The target was a bacterial inosine-5'-monophosphate dehydrogenase.

Target sequence: MRVEDLMTQKVFTVEPSDMIDRVFFLLHYEKVRHLPVIEKGKVVGIVSDRDLYKALGPKSNSSSITAEGTTELHVLPKKVTHIMHRGVITVTTDTYASKAANLMAENKIGALPVVDAKNKLVGILSATDILKVFAKLEHANEKRVEKIANTHK

Starting minibinder: QRYITIRKEDLDEFLRLARRLKESDKEERPRRLEFLKRRVAKLPKRARPFFNRLIRILEKLLNQ

Co-folded model of the target and the binder:
Amino acid sequence: MRVEDLMTQKVFTVEPSDMIDRVFFLLHYEKVRHLPVIEKGKVVGIVSDRDLYKALGPKSNSSSITAEGTTELHVLPKKVTHIMHRGVITVTTDTYASKAANLMAENKIGALPVVDAKNKLVGILSATDILKVFAKLEHANEKRVEKIANTHK
Amino acid sequence: QRYITIRKEDLDEFLRLARRLKESDKEERPRRLEFLKRRVAKLPKRARPFFNRLIRILEKLLNQ
Repeated sequence: MRVEDLMTQKVFTVEPSDMIDRVFFLLHYEKVRHLPVIEKGKVVGIVSDRDLYKALGPKSNSSSITAEGTTELHVLPKKVTHIMHRGVITVTTDTYASKAANLMAENKIGALPVVDAKNKLVGILSATDILKVFAKLEHANEKRVEKIANTHK
Repeated sequence: QRYITIRKEDLDEFLRLARRLKESDKEERPRRLEFLKRRVAKLPKRARPFFNRLIRILEKLLNQ
């Protein structure tokens, strides 16, 4: 299997100059965990739901928001460029799925932007996409083993 | 640097309503959007600019 067989083709993106408000919104509205950061058609970064704490105030109110009963968020007016991860590892559509999975595991990353030969974004591959395929293959293997056992009754 | 202070439950409610709007029939979207705008107008004045920016983002996405 290659990356193009597993990837999500509809990719929601942001730009370095976008305000963090857009990240908050898109992650929840589109139910995605990662947003590639695009500048002039090229991948320059990635931001995830885990990066949102960088846009919150450093006060005890932020820690008490995770505690029951406190409800206030102090949101800093930051741009995407101030919270994004640079040095993004990308893959191409013809990369083997096994290589992509190894890159995620070895570098402890949850998603890989997928680019074409001109470094244009064409998809995103997530660890969840890999896990969904593994679950299907393992389930199919379990059925095959059950059929073999029943044949030899 | 100035914080924008919002209540988490107001954000959670806004996002829940925005997703329901996304999932609704196109005929219902104007009413749901107006309801969402009315809810934002009742929020504390200091929080309204944040949610009004989210409404503008939502409107752009719906017009695509």

Every structure and every change in binding described here was predicted by computer, not measured.

The first mutant, I57W, went up against the starting design, and the predicted advantage stayed with the start. In the binder's third helix, Ile57 had rested against the target's Asp21, Arg22 and Phe25. Tryptophan kept Arg22 and Phe25 but lost Asp21, and binder Lys8 and Lys22 also gave up contacts. The large ring probably fitted this spot poorly.

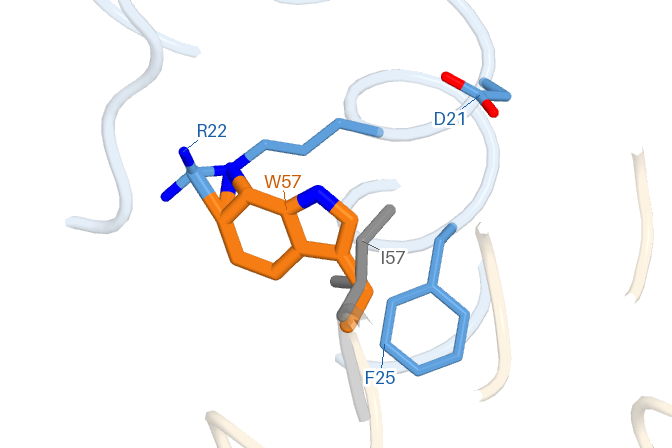
I57W beside target Asp21, Arg22 and Phe25, with the old side chain gray, the new one orange and the target's residues blue. Each close-up shows one of several predicted models, with close polar atoms joined by dashes; the text counts only contacts that most of the models share.

Of the current lead and the A18E mutant, the better predicted binder was the lead, by far. Ala18, in the binder's first helix, had sat against target Tyr29. With glutamate there, no reliable bound arrangement emerged. A longer, charged side chain may have been hard to bury against that ring.

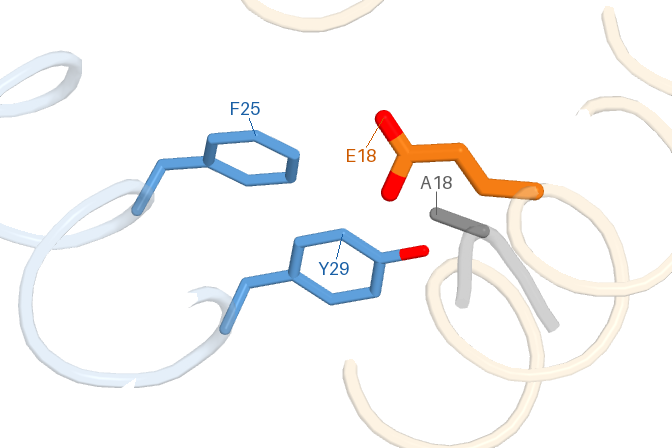
A18E with target Phe25 and Tyr29.

For the R19F mutant, predicted affinity declined. Binder Arg19, next along that helix, had touched target Tyr29 and Lys31, despite sharing the lysine's positive charge. Phenylalanine removed that repulsion but lost Tyr29. A new contact between binder Leu11 and target Phe24 evidently did not compensate.

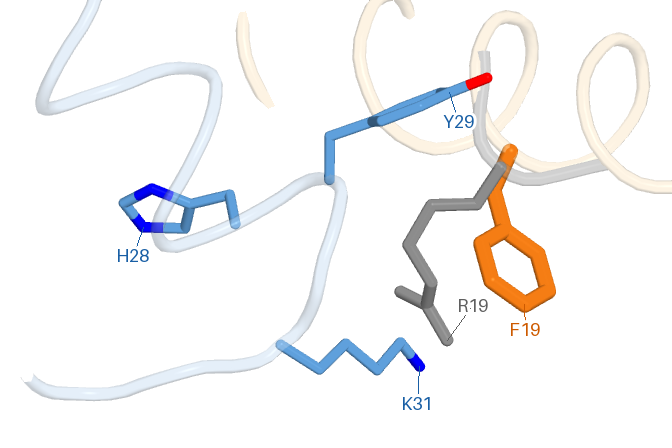
R19F with target His28, Tyr29 and Lys31.

Basically, L15M pushed predicted binding upward. Leu15, in the binder's first helix, had lain against target Phe25 and His28. Methionine kept both and reached Tyr29 too, presumably because its longer, flexible chain could spread across the rings. Although binder Lys22 lost its hydrogen bond to the Tyr29 backbone, this mutant became the current lead.

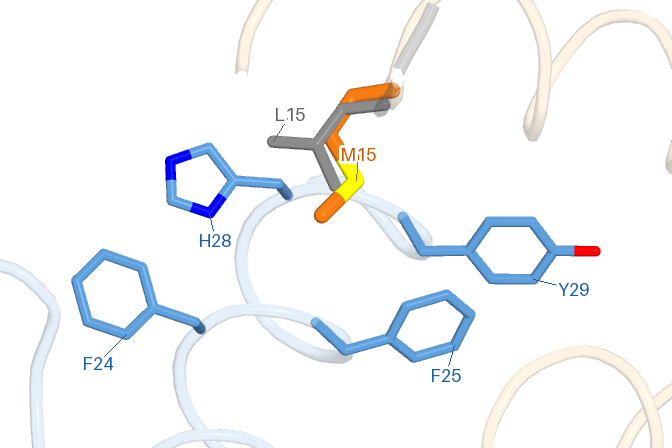
L15M with target Phe24, Phe25, His28 and Tyr29.

Next came Y3I, R19H, R46Y and R53N together, and the predicted direction was sharply downward. In the binder's opening loop, Ile3 kept tyrosine's contacts with target His74 and Leu76. His19 retained only target Lys31, losing Tyr29 and the hydrogen bond that arginine made to the His28 backbone in the lead. In the third helix, Tyr46 found no stable partner where arginine had grazed target Glu72, and Asn53 reduced a salt bridge with target Asp21 to a hydrogen bond. The losses at 19 and 53 were plausible causes, though neither was isolated.

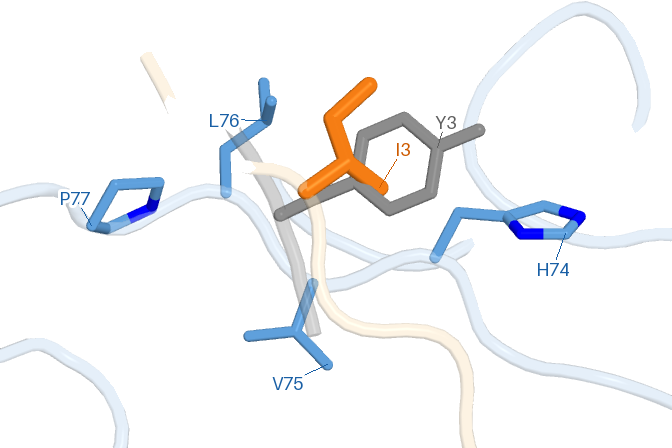
Y3I with target His74, Val75, Leu76 and Pro77.

R7K against the current lead was a predicted tie. On the binder's strand, arginine had only brushed target Thr70 and Thr71, and lysine brushed Thr71 and Glu72. Swapping positive side chains at such a peripheral spot seemed to matter little, and the lead was retained.

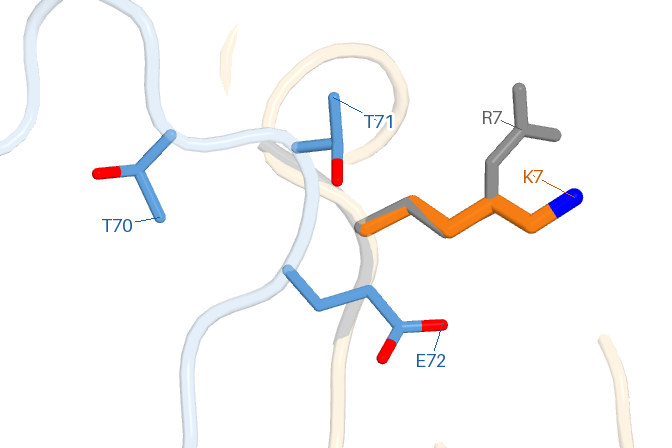
R7K with target Thr70, Thr71 and Glu72.

Between the current lead and I57W, now made alongside Met15, the lead was predicted to bind far better. Here both isoleucine and tryptophan touched target Arg22 and Phe25, and binder Glu9 even gained a contact with target Thr70. The contacts did not explain the drop, but tryptophan had now fared badly in both backgrounds.

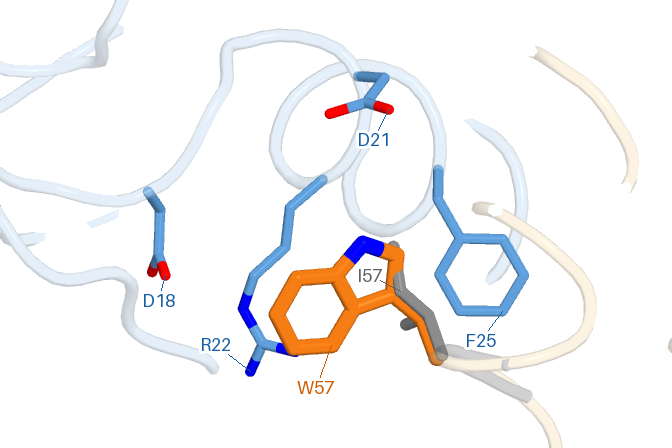
I57W with target Asp18, Asp21, Arg22 and Phe25.

With R2K, expected affinity held steady. Both residues, in the binder's opening loop, merely skimmed target Leu76 and Pro77, and the charge was unchanged. Binder Glu9 again picked up target Thr70, without evident benefit, and the replacement was not kept.

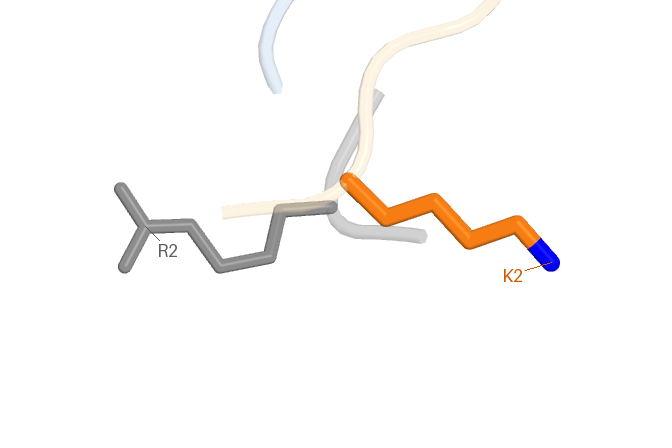
R2K, with no target residue near enough to be drawn.

Together, K8A, M15F, K22N and L54E drove predicted binding steeply downward. In the binder's first helix, Ala8 kept the backbone hydrogen bond to target Thr71 but lost Leu73. Phe15 added target Phe24 to methionine's partners, while Asn22 gave up both Tyr29 and the salt bridge to Glu30. In the third helix, Glu54 lost target Asp21 but gained a salt bridge to Arg22 and a hydrogen bond to Tyr29. That put a charge against Phe25, where leucine had been, which may have been costly. Binder Ile6 also lost its side-chain contacts with the target strand, so no single replacement could be blamed.

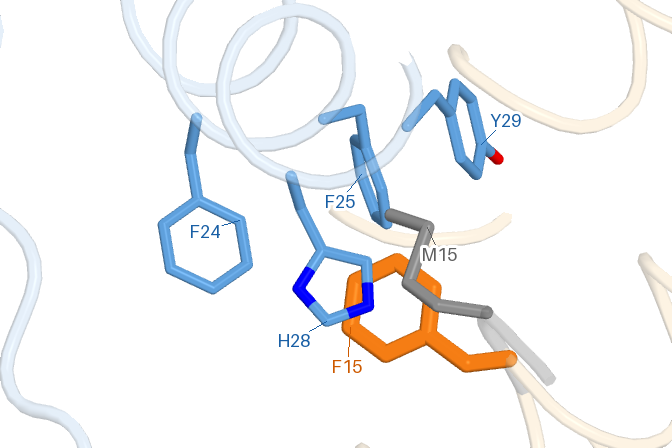
M15F with target Phe24, Phe25, His28 and Tyr29.

For I4G, the predicted direction was downward. Binder Ile4 had paired with target Val75 through a backbone hydrogen bond, and glycine kept it. Neighbouring binder Tyr3, however, shifted from target His74 toward Val75. Isoleucine's beta-branched side chain favors a strand, so flexible glycine may have loosened this segment.

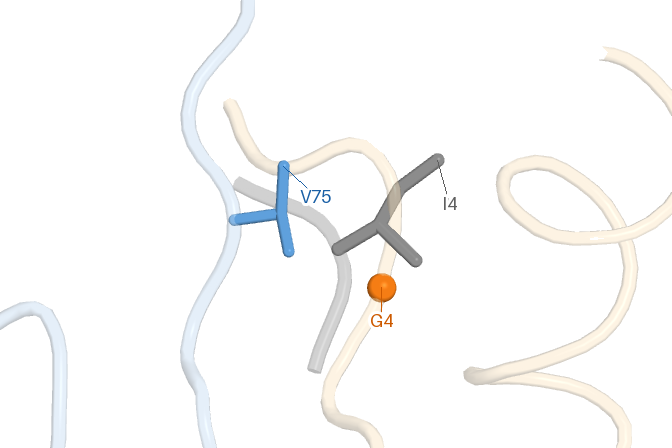
I4G with target Val75.

In L54I versus the current lead, the lead had a large predicted advantage. Leu54, in the binder's third helix, had touched target Asp21 and Phe25, whereas isoleucine reached only Phe25. The two are equally large and similarly greasy, so shape was the likely issue: isoleucine branches closer to the backbone and suits a helix less well.

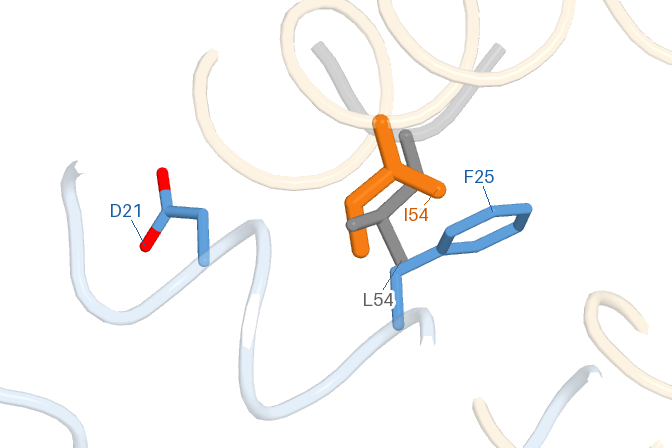
L54I with target Asp21 and Phe25.

Of the current lead and a mutant carrying Y3Q, I4V, I6H and R19E, the lead was much the better binder in the prediction. The mutant could not be placed on the target with confidence, so its contacts were unknown. It had exchanged Tyr3, which covered target His74 and Leu76, and Ile6, which nestled against target Leu73 and Val75, for more polar residues. It had also reversed the charge at 19, beside target Lys31. Valine at 4 was the mildest change, but the effects could not be separated.

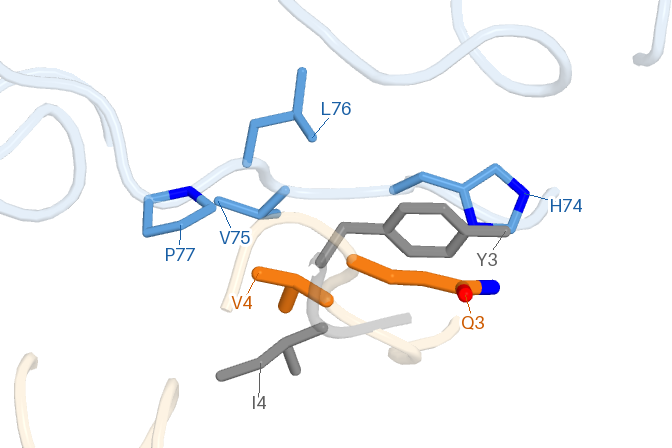
Y3Q and I4V, laid onto the earlier design's pose, with target His74, Val75, Leu76 and Pro77.

With A18L, computed affinity fell. Leucine kept alanine's contact with target Tyr29 and added Phe25, but its neighbours paid for it. Binder Met15 lost Phe25, and binder Arg19 lost both Tyr29 and its hydrogen bond to target His28. The extra bulk apparently disturbed a close fit.

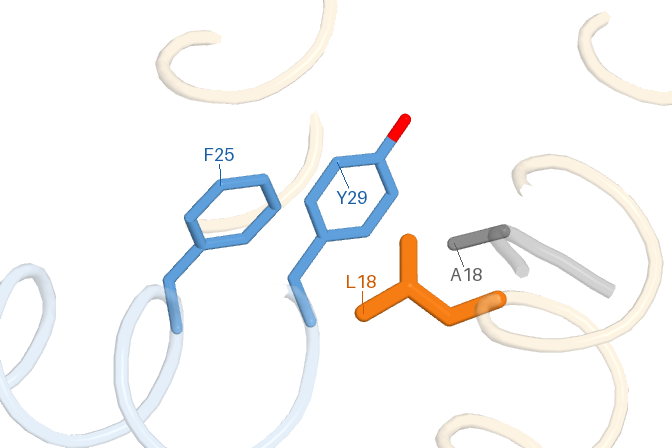
A18L with target Phe25 and Tyr29.

Taken together, I4V, T5V, R7K and M15F moved predicted binding upward. On the binder's strand, Val4 preserved the backbone bond to target Val75. Val5 still lay against target Glu72 and His74, though without threonine's hydrogen bond to the histidine, and Lys7 settled against target Thr70. Phe15 met the same target rings as methionine had: Phe25, His28 and Tyr29. Strand-favoring valines and aromatic packing might both have helped. R7K alone had been neutral, and none of the others was isolated. All four were carried forward in the new lead.

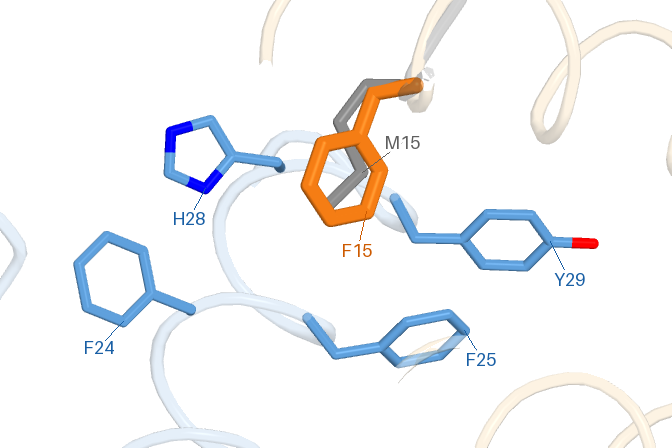
M15F with target Phe24, Phe25, His28 and Tyr29.

For R19M, the modelled trend in binding was downward. Methionine preserved the contacts with target Tyr29 and Lys31 and removed the charge repulsion, but its side chain could not donate a hydrogen bond to the target's His28 backbone. As with phenylalanine, a hydrophobic residue seemed a poor substitute for arginine's long chain and polar tip.

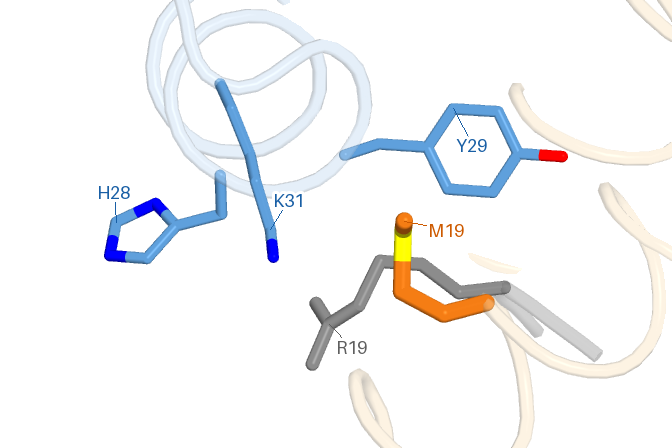
R19M with target His28, Tyr29 and Lys31.

L61K versus the current lead came out even in the prediction. Near the end of the binder's third helix, lysine kept leucine's contacts with target Phe25 and Tyr29 and added a salt bridge to Glu30. An exposed salt bridge often gains little over contact with water, which may explain the tie. Leu61 stayed.

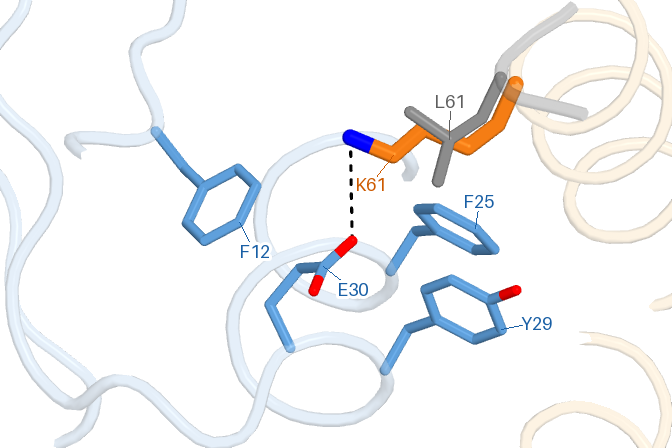
L61K with target Phe12, Phe25, Tyr29 and Glu30.

Between the current lead and the mutant with F15V, K22V, F50N and R53K, the prediction strongly favored the lead. No dependable complex was obtained for the mutant. Valine at 15 offered less surface to the target's rings, and valine at 22 could not form the salt bridge to target Glu30. Asn50 replaced a phenylalanine that had lain against target Phe24 and Val75, while Lys53 at least kept the charge that had paired with target Asp21. Several supports were altered at once, so their shares were unclear.

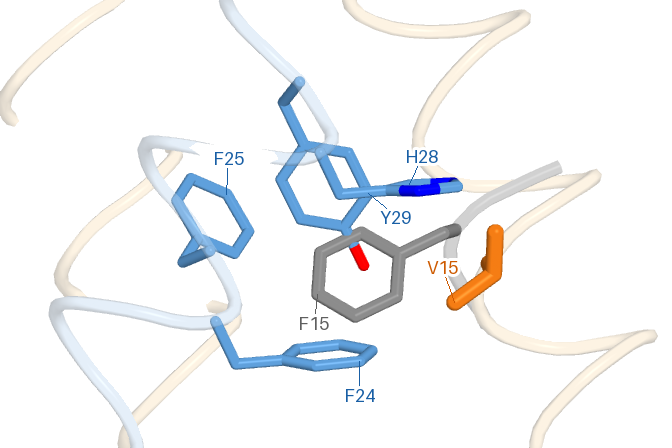
F15V with target Phe24, Phe25, His28 and Tyr29.

For A18G, predicted affinity dropped sharply. Glycine made a backbone hydrogen bond to target Tyr29 but lacked the methyl group that had rested on it, and glycine also tends to destabilize helices. With glutamate and leucine having fared worse too, this binder position appeared to need something small and helix-friendly, but not empty.

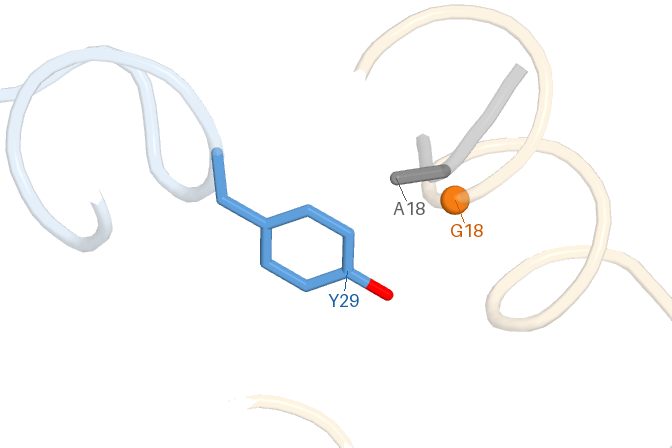
A18G with target Tyr29.

In combination, Q1L, Y3N, F15L and L54M sent predicted binding far downward. The binder's first residue remained marginal, grazing target Pro77 instead of Leu76. Asn3 lost target His74, Leu15 kept only His28 of the target's rings, and Met54 traded target Asp21 for Phe25. Losing aromatic side chains at 3 and 15 was a plausible cause, though not a demonstrated one.

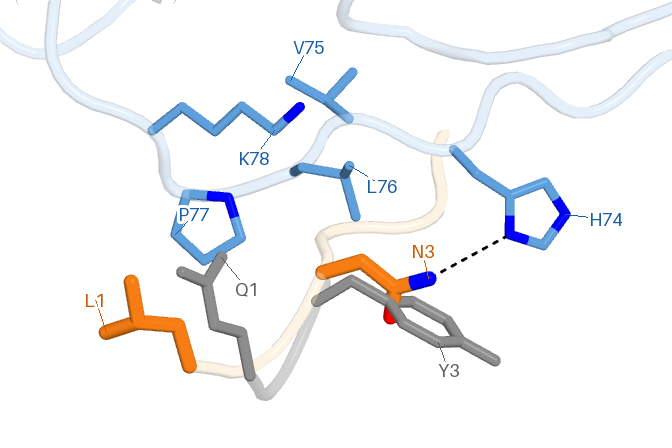
Y3N and Q1L with target His74, Val75, Leu76, Pro77 and Lys78.

The best design overall therefore differed from the start by I4V, T5V, R7K and L15F, the last reached by way of methionine. It was predicted to bind far better than the start, with a confidently modelled interface.

Final sequence: QRYVVIKKEDLDEFFRLARRLKESDKEERPRRLEFLKRRVAKLPKRARPFFNRLIRILEKLLNQ

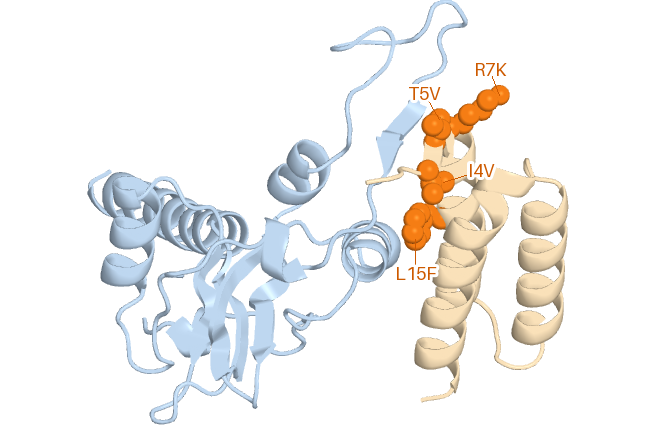
The whole final complex, with the target pale blue, the binder pale orange and the side chains that differ from the start as orange spheres.

So what did this target want? The predictions favored a binder that paired a strand with the target's Thr71 to Val75 stretch and laid two helices over Phe25 and Tyr29. Along that strand, the best design used beta-branched hydrophobic residues at binder positions 4 to 6, with Tyr3 just ahead covering target His74 and Leu76. Glycine at 4 was disfavored.

On the helices, the predictions favored methionine or phenylalanine at binder position 15, spanning the target's rings, and alanine at 18, snug against Tyr29. Leu54 and Ile57 were preferred to the alternatives tried, with Phe50 and Leu58 completing the hydrophobic face. Around its rim, binder Arg19 bonded to the target's His28 backbone, while Lys22 and Arg53 paired with target Glu30 and Asp21, although those two were only replaced in combinations. Binder positions 2, 7 and 61 tolerated lysine.

The predictions argued against bulk at 57, early branching at 54, a hydrophobic replacement at 19, and a larger, charged or missing side chain at 18.